Engineer: The target is the bacterial flagellar hook-length control protein FliK: MALRLSTGLRNMLLGTSSFKTIMQNGVIRIFPGVQPASADDGEGASPLLEITVSSGAFTPGTPTNGLNFAAPSAGACAKASGEVWSGAATTSGTAGWFRFYANDRTAGADTSHARFDGSVSTSGAQLNMSSTAITAGATTTIDSFVVTMPAS

The starting nanobody, numbered sequentially like the target, is: EVQLVESGGGLVQPGGSLRLSCAASGRLFDILSVGWYRQAPGKGRELVAGIVIVLGSTGYADSVKGRFTISRDNAKNTLYLQMNSLRPEDTAVYYCAFEFYNRGSPDDDYGQYWGQGTLVTVSS

Here is the predicted structure of the unmutated complex.
């Protein structure tokens, strides 16, 4: 299990609400370089792109174009099947890691807000893409995304 | 069934203030976010301000930041929009909306409840 949950997300899961509700209308940022040591760390680099529903503009505090999960099954939540998760890159580079933010999209070093991150690759990563080469102006689409709660 | 009723609209001079209210009644299970939208004549409906309930976070359209404040009274199930320093371009019908999970759909898709709107006119 290489997904890393922020302290804020872990505390909210233990004391506030469900994963699906906490992460509602969220957003993904894709970054170059090396994943930070913790999901509590700041981003450290500028993102290559931001993933929203149908590459739409994302506004924290509102549902507009935010990403949602489908109903859980077998201990897992998958990307809502009716949503297209995509974004146009503003910067070229090689995707190395991603962070999934709750709707408030808190980017700096932080221990109170919900987010989680993982690696990006073409296979075997927490987010697998057909290519990690990102070209400015090009659209990236995430076809599948699953978060699983381990049974043990 | 949820019913939303907006109030507090009216005619106001540029630089003036108004406070809009949105009273919610009915069964409010699974409400995820609440917000204000507006539609000017001949234009599409646009976001003004919102609150994500579980996070307690707020968001504003750039055109209203610093002038408008969204708030919620949980005890009264009422959403407010305090509008200060009003401009002629703020003239629109203002709607409140509540987002909820549509439980029972295959993907738990979300839906929205909308009010009927309240007119704000900013004119000298």
């Amino acid at each position: 299990m290489a997904l890393r949950l922020s302290t804020g997300l872990r505390n909210m899961l233990l004391g506030t609400s469900s994963f699906k509700t906490i992460m509602q209308n969220g957003v993904i940022r894709i970054f170059p370089g090396v994943q930070p040591a913790s999901a509590d760390d700041g981003e450290g680099a500028s993102p290559l792109l931001e993933i929203t529903v149908s590459s739409g503009a994302f506004t924290p505090g509102t549902p507009t174009n935010g990403l949602n999960f489908a109903a859980p099954s077998a201990g897992a939540c998958a990307k809502a099947s009716g949503e297209v998760w995509s974004g146009a890159a503003t910067t070229s580079g090689t995707a190395g890691w991603f962070r999934f933010y709750a709707n408030d999209r808190t980017a700096g070093a932080d221990t109170s807000h919900a987010r989680f991150d993982g690696s990006v690759s073409t296979s075997g990563a927490q987010l697998n893409m057909s290519s990690t080469a990102i070209t400015a102006g090009a659209t990236t689409t995430i076809d599948s995304f699953v978060v699983t709660m381990p049974a043990s | 069934e949820v019913q939303l009723v907006e109030s507090g609209g009216g005619l106001v001079q540029p630089g003036g203030s108004l406070r809009l209210s949105c009273a919610a009644s009915g069964r409010l299970f699974d409400i995820l976010s609440v917000g204000w939208y507006r539609q000017a004549p001949g234009k599409g409906r646009e976001l003004v301000a919102g609150i994500v309930i579980v996070l307690g976070s707020t968001g504003y359209a750039d055109s209203v930041k610093g002038r408008f404040t969204i708030s919620r009274d949980n005890a009264k199930n009422t959403l407010y929009l305090q509008m200060n320093s009003l401009r002629p371009e703020d003239t629109a019908v203002y709607y409140c909306a509540f987002e909820f999970y549509n439980r029972g759909s295959p993907d738990d898709d979300y839906g929205q409840y909308w009010g009927q709107g309240t007119l704000v006119t900013v004119s000298s």

Analyst: Every structure and every shift in binding discussed here is a computational prediction, unconfirmed by measurement.

Engineer: What does S57->G in the binder's CDR2 do?

Analyst: Predicted affinity decreases. Serine only grazes target G61, N103 and D104, yet with glycine the binder cannot be placed reliably. Such light contacts explain little, though glycine may loosen the CDR2 backbone. The starting design remains the current lead.

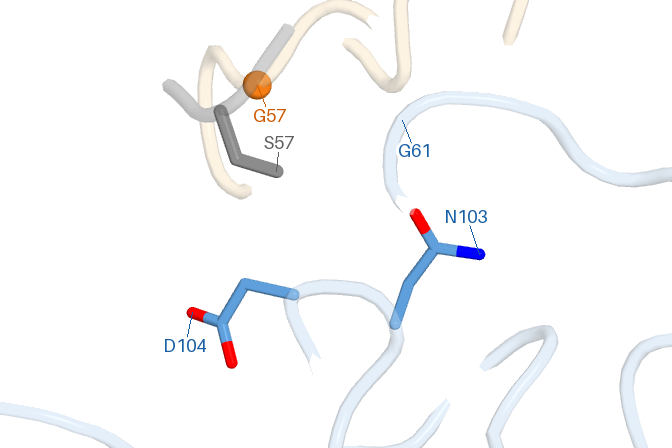
Binder S57->G is shown with target G61, N103 and D104, with the old side chain gray, the new residue orange and the target's residues blue. These views use one predicted model apiece and draw its polar contacts as dashes; the discussion ignores those that don't recur across predictions.

Engineer: And G59->E, also in CDR2?

Analyst: That variant is predicted to bind worse. Glycine sits lightly against target P60 and G61, and with glutamate no dependable binding arrangement emerges. There may be too little room for a long, charged side chain beside that target loop.

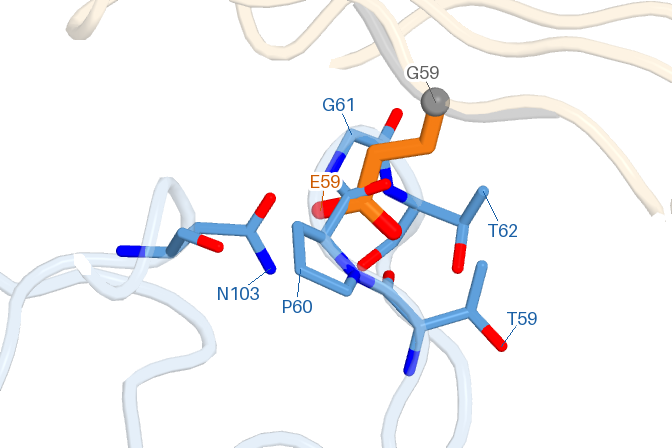
Binder G59->E is laid onto the earlier design's pose beside target T59, P60, G61 and T62.

Engineer: How about L55->Q in CDR2 together with Y101->F in CDR3?

Analyst: The pair gives a poorer predicted binder. In the current lead, L55 rests against target M12, A102, N103 and D104, and Y101 against target K20. The variant's placement is uncertain. Glutamine may weaken a nonpolar contact with M12, but phenylalanine removes a hydroxyl at the same time, so neither change can be blamed alone.

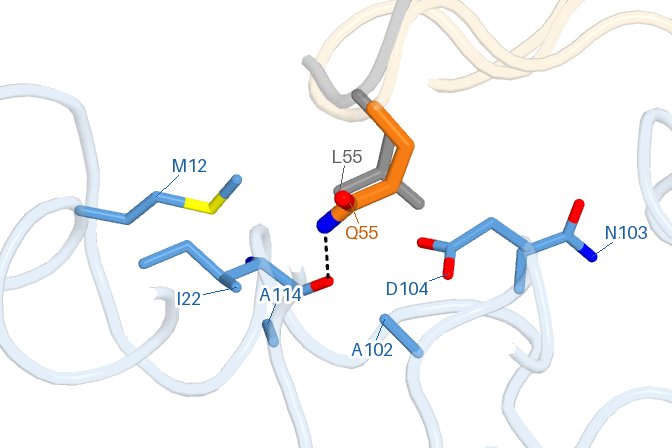
Binder L55->Q is shown with target M12, I22, A102, N103 and D104.

Engineer: What happens with Q112->Y in CDR3?

Analyst: Predicted affinity is about the same, so the change is not kept. Glutamine has no consistent contact, and tyrosine merely brushes target P63, while binder V52 loses its contact with target Q24. The ring seems too peripheral to add much.

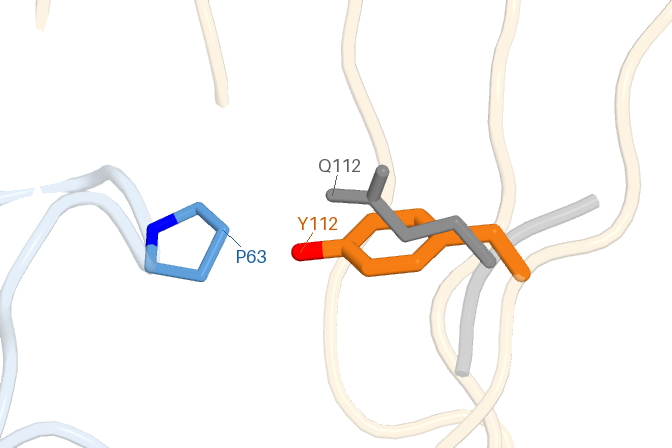
Binder Q112->Y is shown with target P63.

Engineer: What about E99->M and Y101->W, both in CDR3?

Analyst: This variant is predicted to bind about as well as the current lead, which stays. Methionine trades glutamate's hydrogen bond to target N25 for packing against N25 and P63. Tryptophan keeps the contact with target K20 and also reaches N68. The added packing may offset the lost hydrogen bond.

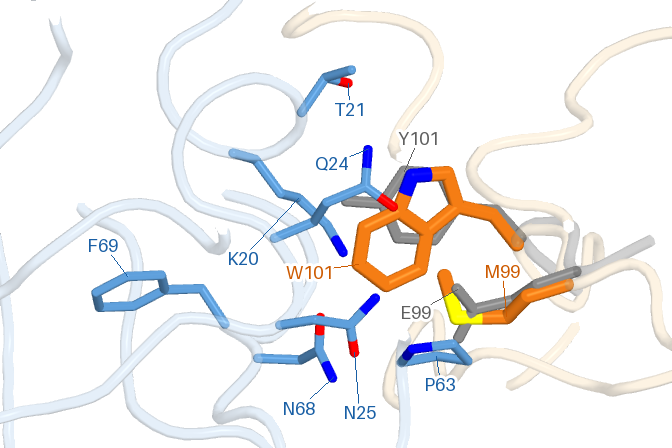
Binder E99->M and Y101->W are shown with target K20, N25, P63 and N68.

Engineer: Suppose S57->G is paired with D108->E in CDR3?

Analyst: Predicted affinity decreases. Binder D108 lies against target K20 and A71, and S57 skims target G61, N103 and D104, but the variant has no trustworthy position on the target. Since S57->G is unfavorable alone, the effect of lengthening the acidic side chain remains unknown.

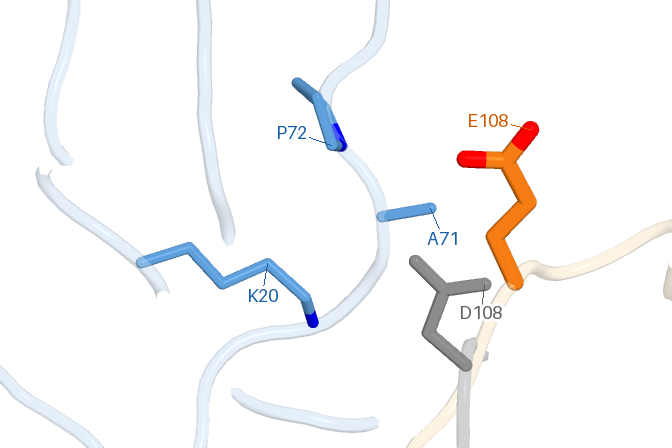
Binder D108->E is shown with target K20, A71 and P72.

Engineer: And L32->Y in CDR1 with L55->K in CDR2?

Analyst: The nanobody is predicted to bind worse. Its L32 normally meets target Q24, and its L55 meets target M12, A102, N103 and D104. The new contacts cannot be assigned reliably. A charge may be unwelcome beside M12, despite the acidic D104 nearby, or tyrosine may be too bulky at position 32.

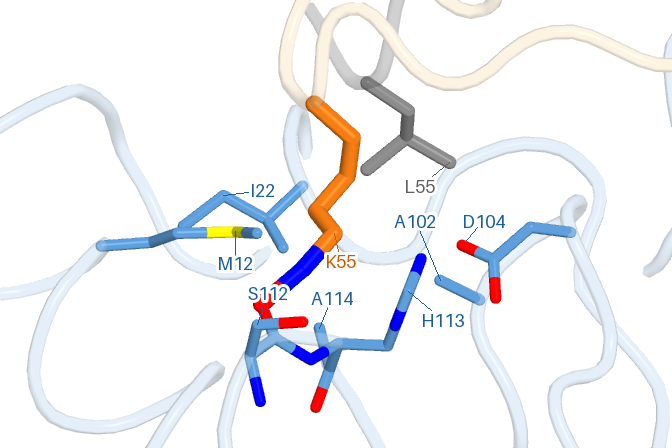
Binder L55->K is shown with target M12, I22, A102 and D104.

Engineer: What comes of I51->L in CDR2 plus E99->Q in CDR3?

Analyst: Predicted affinity increases, and the variant with both changes becomes the current lead. Binder position 51 keeps its backbone-to-backbone hydrogen bond with target G61, and position 99 still hydrogen-bonds to target N25, so the contacts do not explain the gain. Neutral glutamine may be easier to bury than glutamate, or leucine may suit the local fold better.

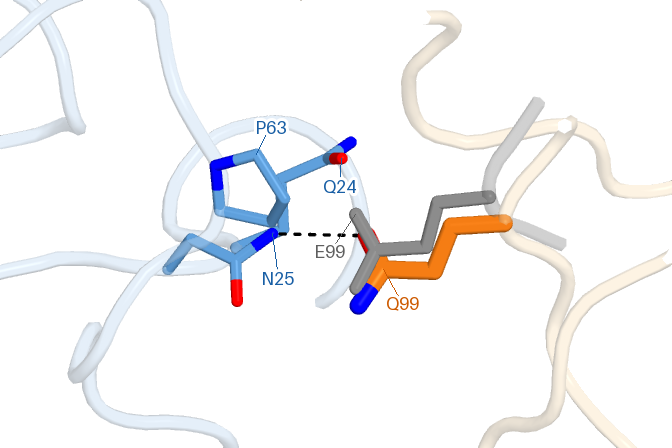
Binder E99->Q is shown with target Q24, N25 and P63.

Engineer: From there, what does V54->L in CDR2 do?

Analyst: It makes a better predicted binder and is carried forward. Valine touches target T21 and I22. The longer leucine keeps both and reaches M12 and S17, plausibly filling this partly nonpolar, largely helical patch more fully. Elsewhere, binder framework Y37 gains a hydrogen bond to target T64, while binder L55 loses contact with target M12 and A102.

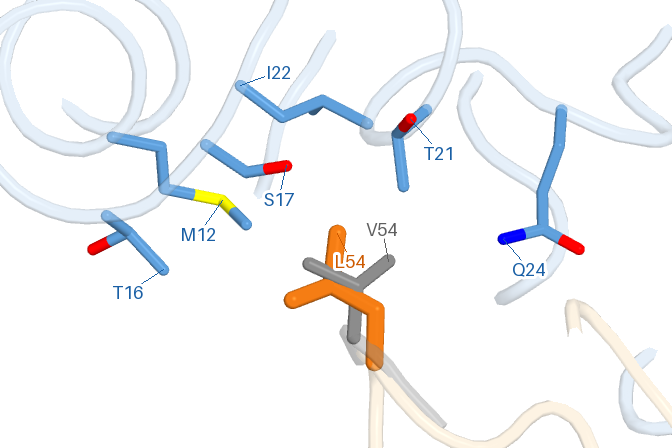
Binder V54->L is shown with target M12, S17, T21 and I22.

Engineer: How about V34->M in CDR1 with L55->Y in CDR2?

Analyst: This variant is predicted to bind better and becomes the current lead. Position 34 only grazes target P63, before and after. At position 55, leucine's contact with target N103 gives way to tyrosine lying against M12 and hydrogen-bonding to the backbone of I22. Meanwhile, binder L54 gives up target M12 and S17, and binder V52 gives up target N103. Tyrosine's ring and hydroxyl seem well matched to a nonpolar spot with accessible backbone, although V34->M may contribute too.

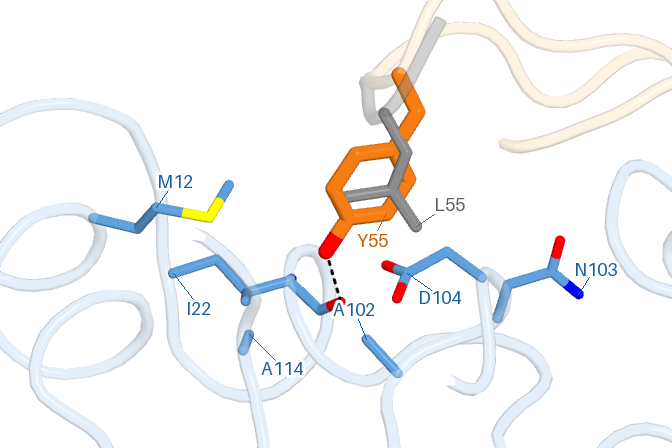
Binder L55->Y is shown with target M12, I22 and N103.

Engineer: What does G59->P in CDR2 do?

Analyst: Predicted affinity decreases sharply. Glycine skims target P60, G61 and T62, whereas the proline variant finds no convincing fit. With glutamate also unfavorable here, the position probably depends on glycine's small size or backbone freedom.

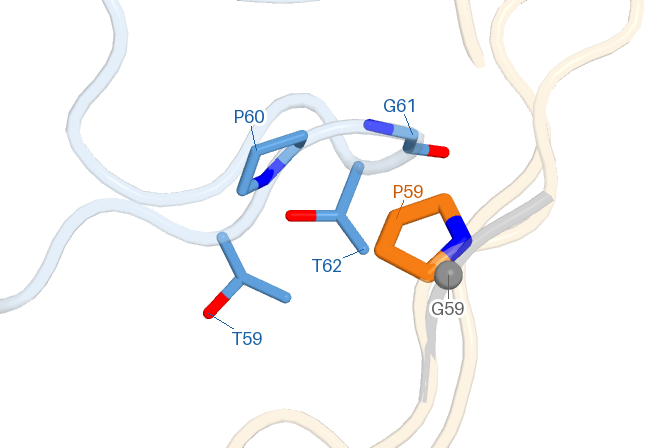
Binder G59->P is laid onto the earlier design's pose beside target T59, P60, G61 and T62.

Engineer: And Q112->E in CDR3?

Analyst: Predicted affinity is essentially unchanged, and glutamine stays. Neither residue holds a steady contact with the target. Binder D109 gains a salt bridge to target K20 and a contact with A71, but these bring no clear net benefit.

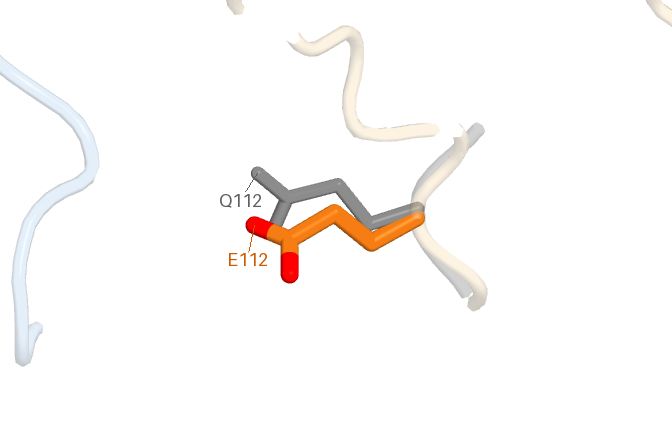
Binder Q112->E is shown with no target residue close enough to draw.

Engineer: What about S105->N and Y110->S, both in CDR3?

Analyst: The result is a far poorer predicted binder, with no reliable placement. Binder S105 has no consistent target contact, but Y110 lies against target N68, A80 and E83 and hydrogen-bonds to E83. Serine lacks both the ring and the reach, so losing tyrosine is the likelier cause, though the two changes are not separated.

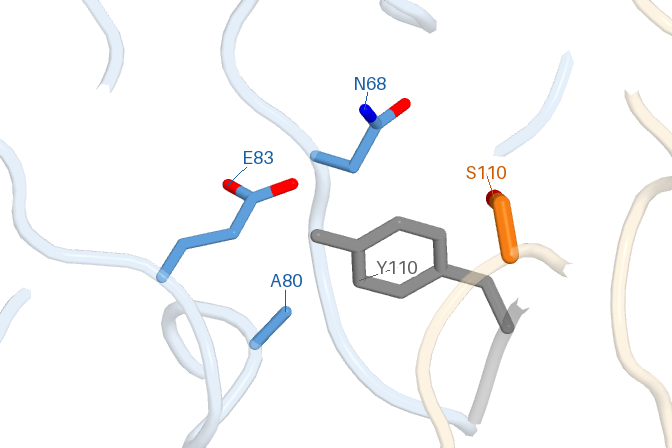
Binder Y110->S is shown with target N68, A80 and E83.

Engineer: How does Y101->E in CDR3 fare?

Analyst: It is predicted to bind about equally well, so the current lead keeps tyrosine. That residue rests against target K20 and hydrogen-bonds to its backbone, while glutamate hydrogen-bonds to target T21 instead. One interaction with this helix can apparently stand in for another.

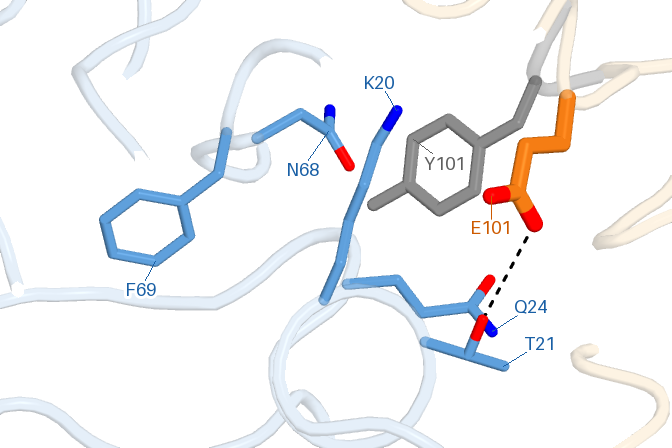
Binder Y101->E is shown with target K20, T21 and Q24.

Engineer: And L51->P in CDR2?

Analyst: That variant is predicted to bind far worse. Leucine's backbone hydrogen-bonds to that of target G61, and with proline the binding arrangement becomes uncertain. Proline lacks a backbone NH and restricts the chain's shape, so it may disrupt this pairing or the fold supporting it.

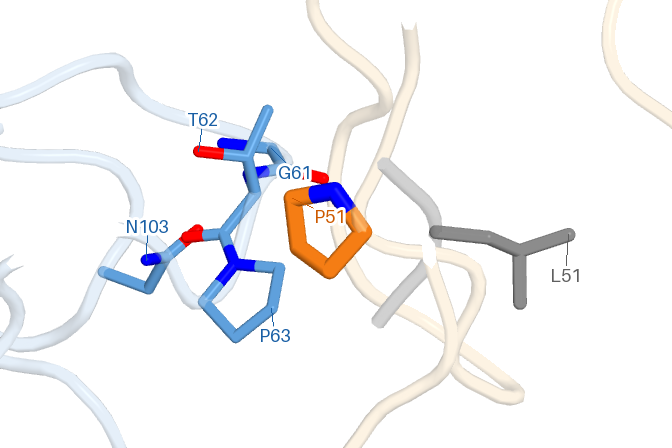
Binder L51->P is laid onto the earlier design's pose beside target G61, T62, P63 and N103.

Engineer: What does L54->P in CDR2 do?

Analyst: Predicted affinity decreases greatly. Leucine nestles against target T21 and I22, while the proline variant cannot be positioned with confidence. Proline probably distorts the binder loop, which could also displace the neighboring Y55.

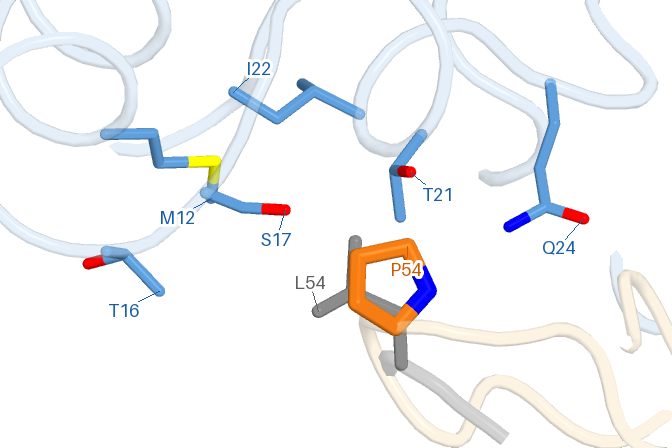
Binder L54->P is shown with target M12, S17, T21 and I22.

Engineer: Which design comes out best overall?

Analyst: The one carrying V34->M, I51->L, V54->L, L55->Y and E99->Q. It is predicted to bind far better than the start, with moderate confidence in its modelled interface. Its sequence is: EVQLVESGGGLVQPGGSLRLSCAASGRLFDILSMGWYRQAPGKGRELVAGLVILYGSTGYADSVKGRFTISRDNAKNTLYLQMNSLRPEDTAVYYCAFQFYNRGSPDDDYGQYWGQGTLVTVSS

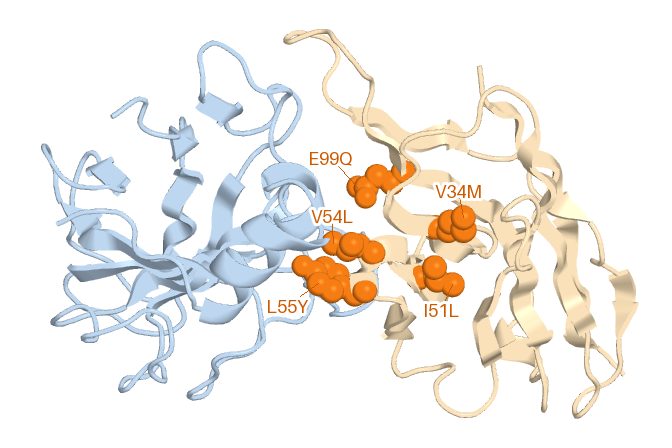
The whole final complex shows the target in pale blue, the binder in pale orange and the side chains that differ from the start as orange spheres.

Engineer: So what does this target want from a binder?

Analyst: The predictions favor a close fit along the target loop from T59 to T64. Binder L51 pairs its backbone with target G61, supported by binder S33, V52 and the framework residues Y37 and L47. Against target M12, T21 and I22, they favor leucine at binder position 54 and probably a ring with a hydrogen-bonding tip at 55.

In CDR3, the favored design offers a neutral amide at 99 to target N25 and a tyrosine at 110 to target N68, A80 and E83, though the evidence for both comes from paired changes. Binder positions 101 and 112 appear more tolerant.

The predictions argue against proline at binder positions 51, 54 and 59, glutamate at 59 and glycine at 57. Less certainly, they also disfavor glutamine or lysine at 55 and shrinking Y110 to serine.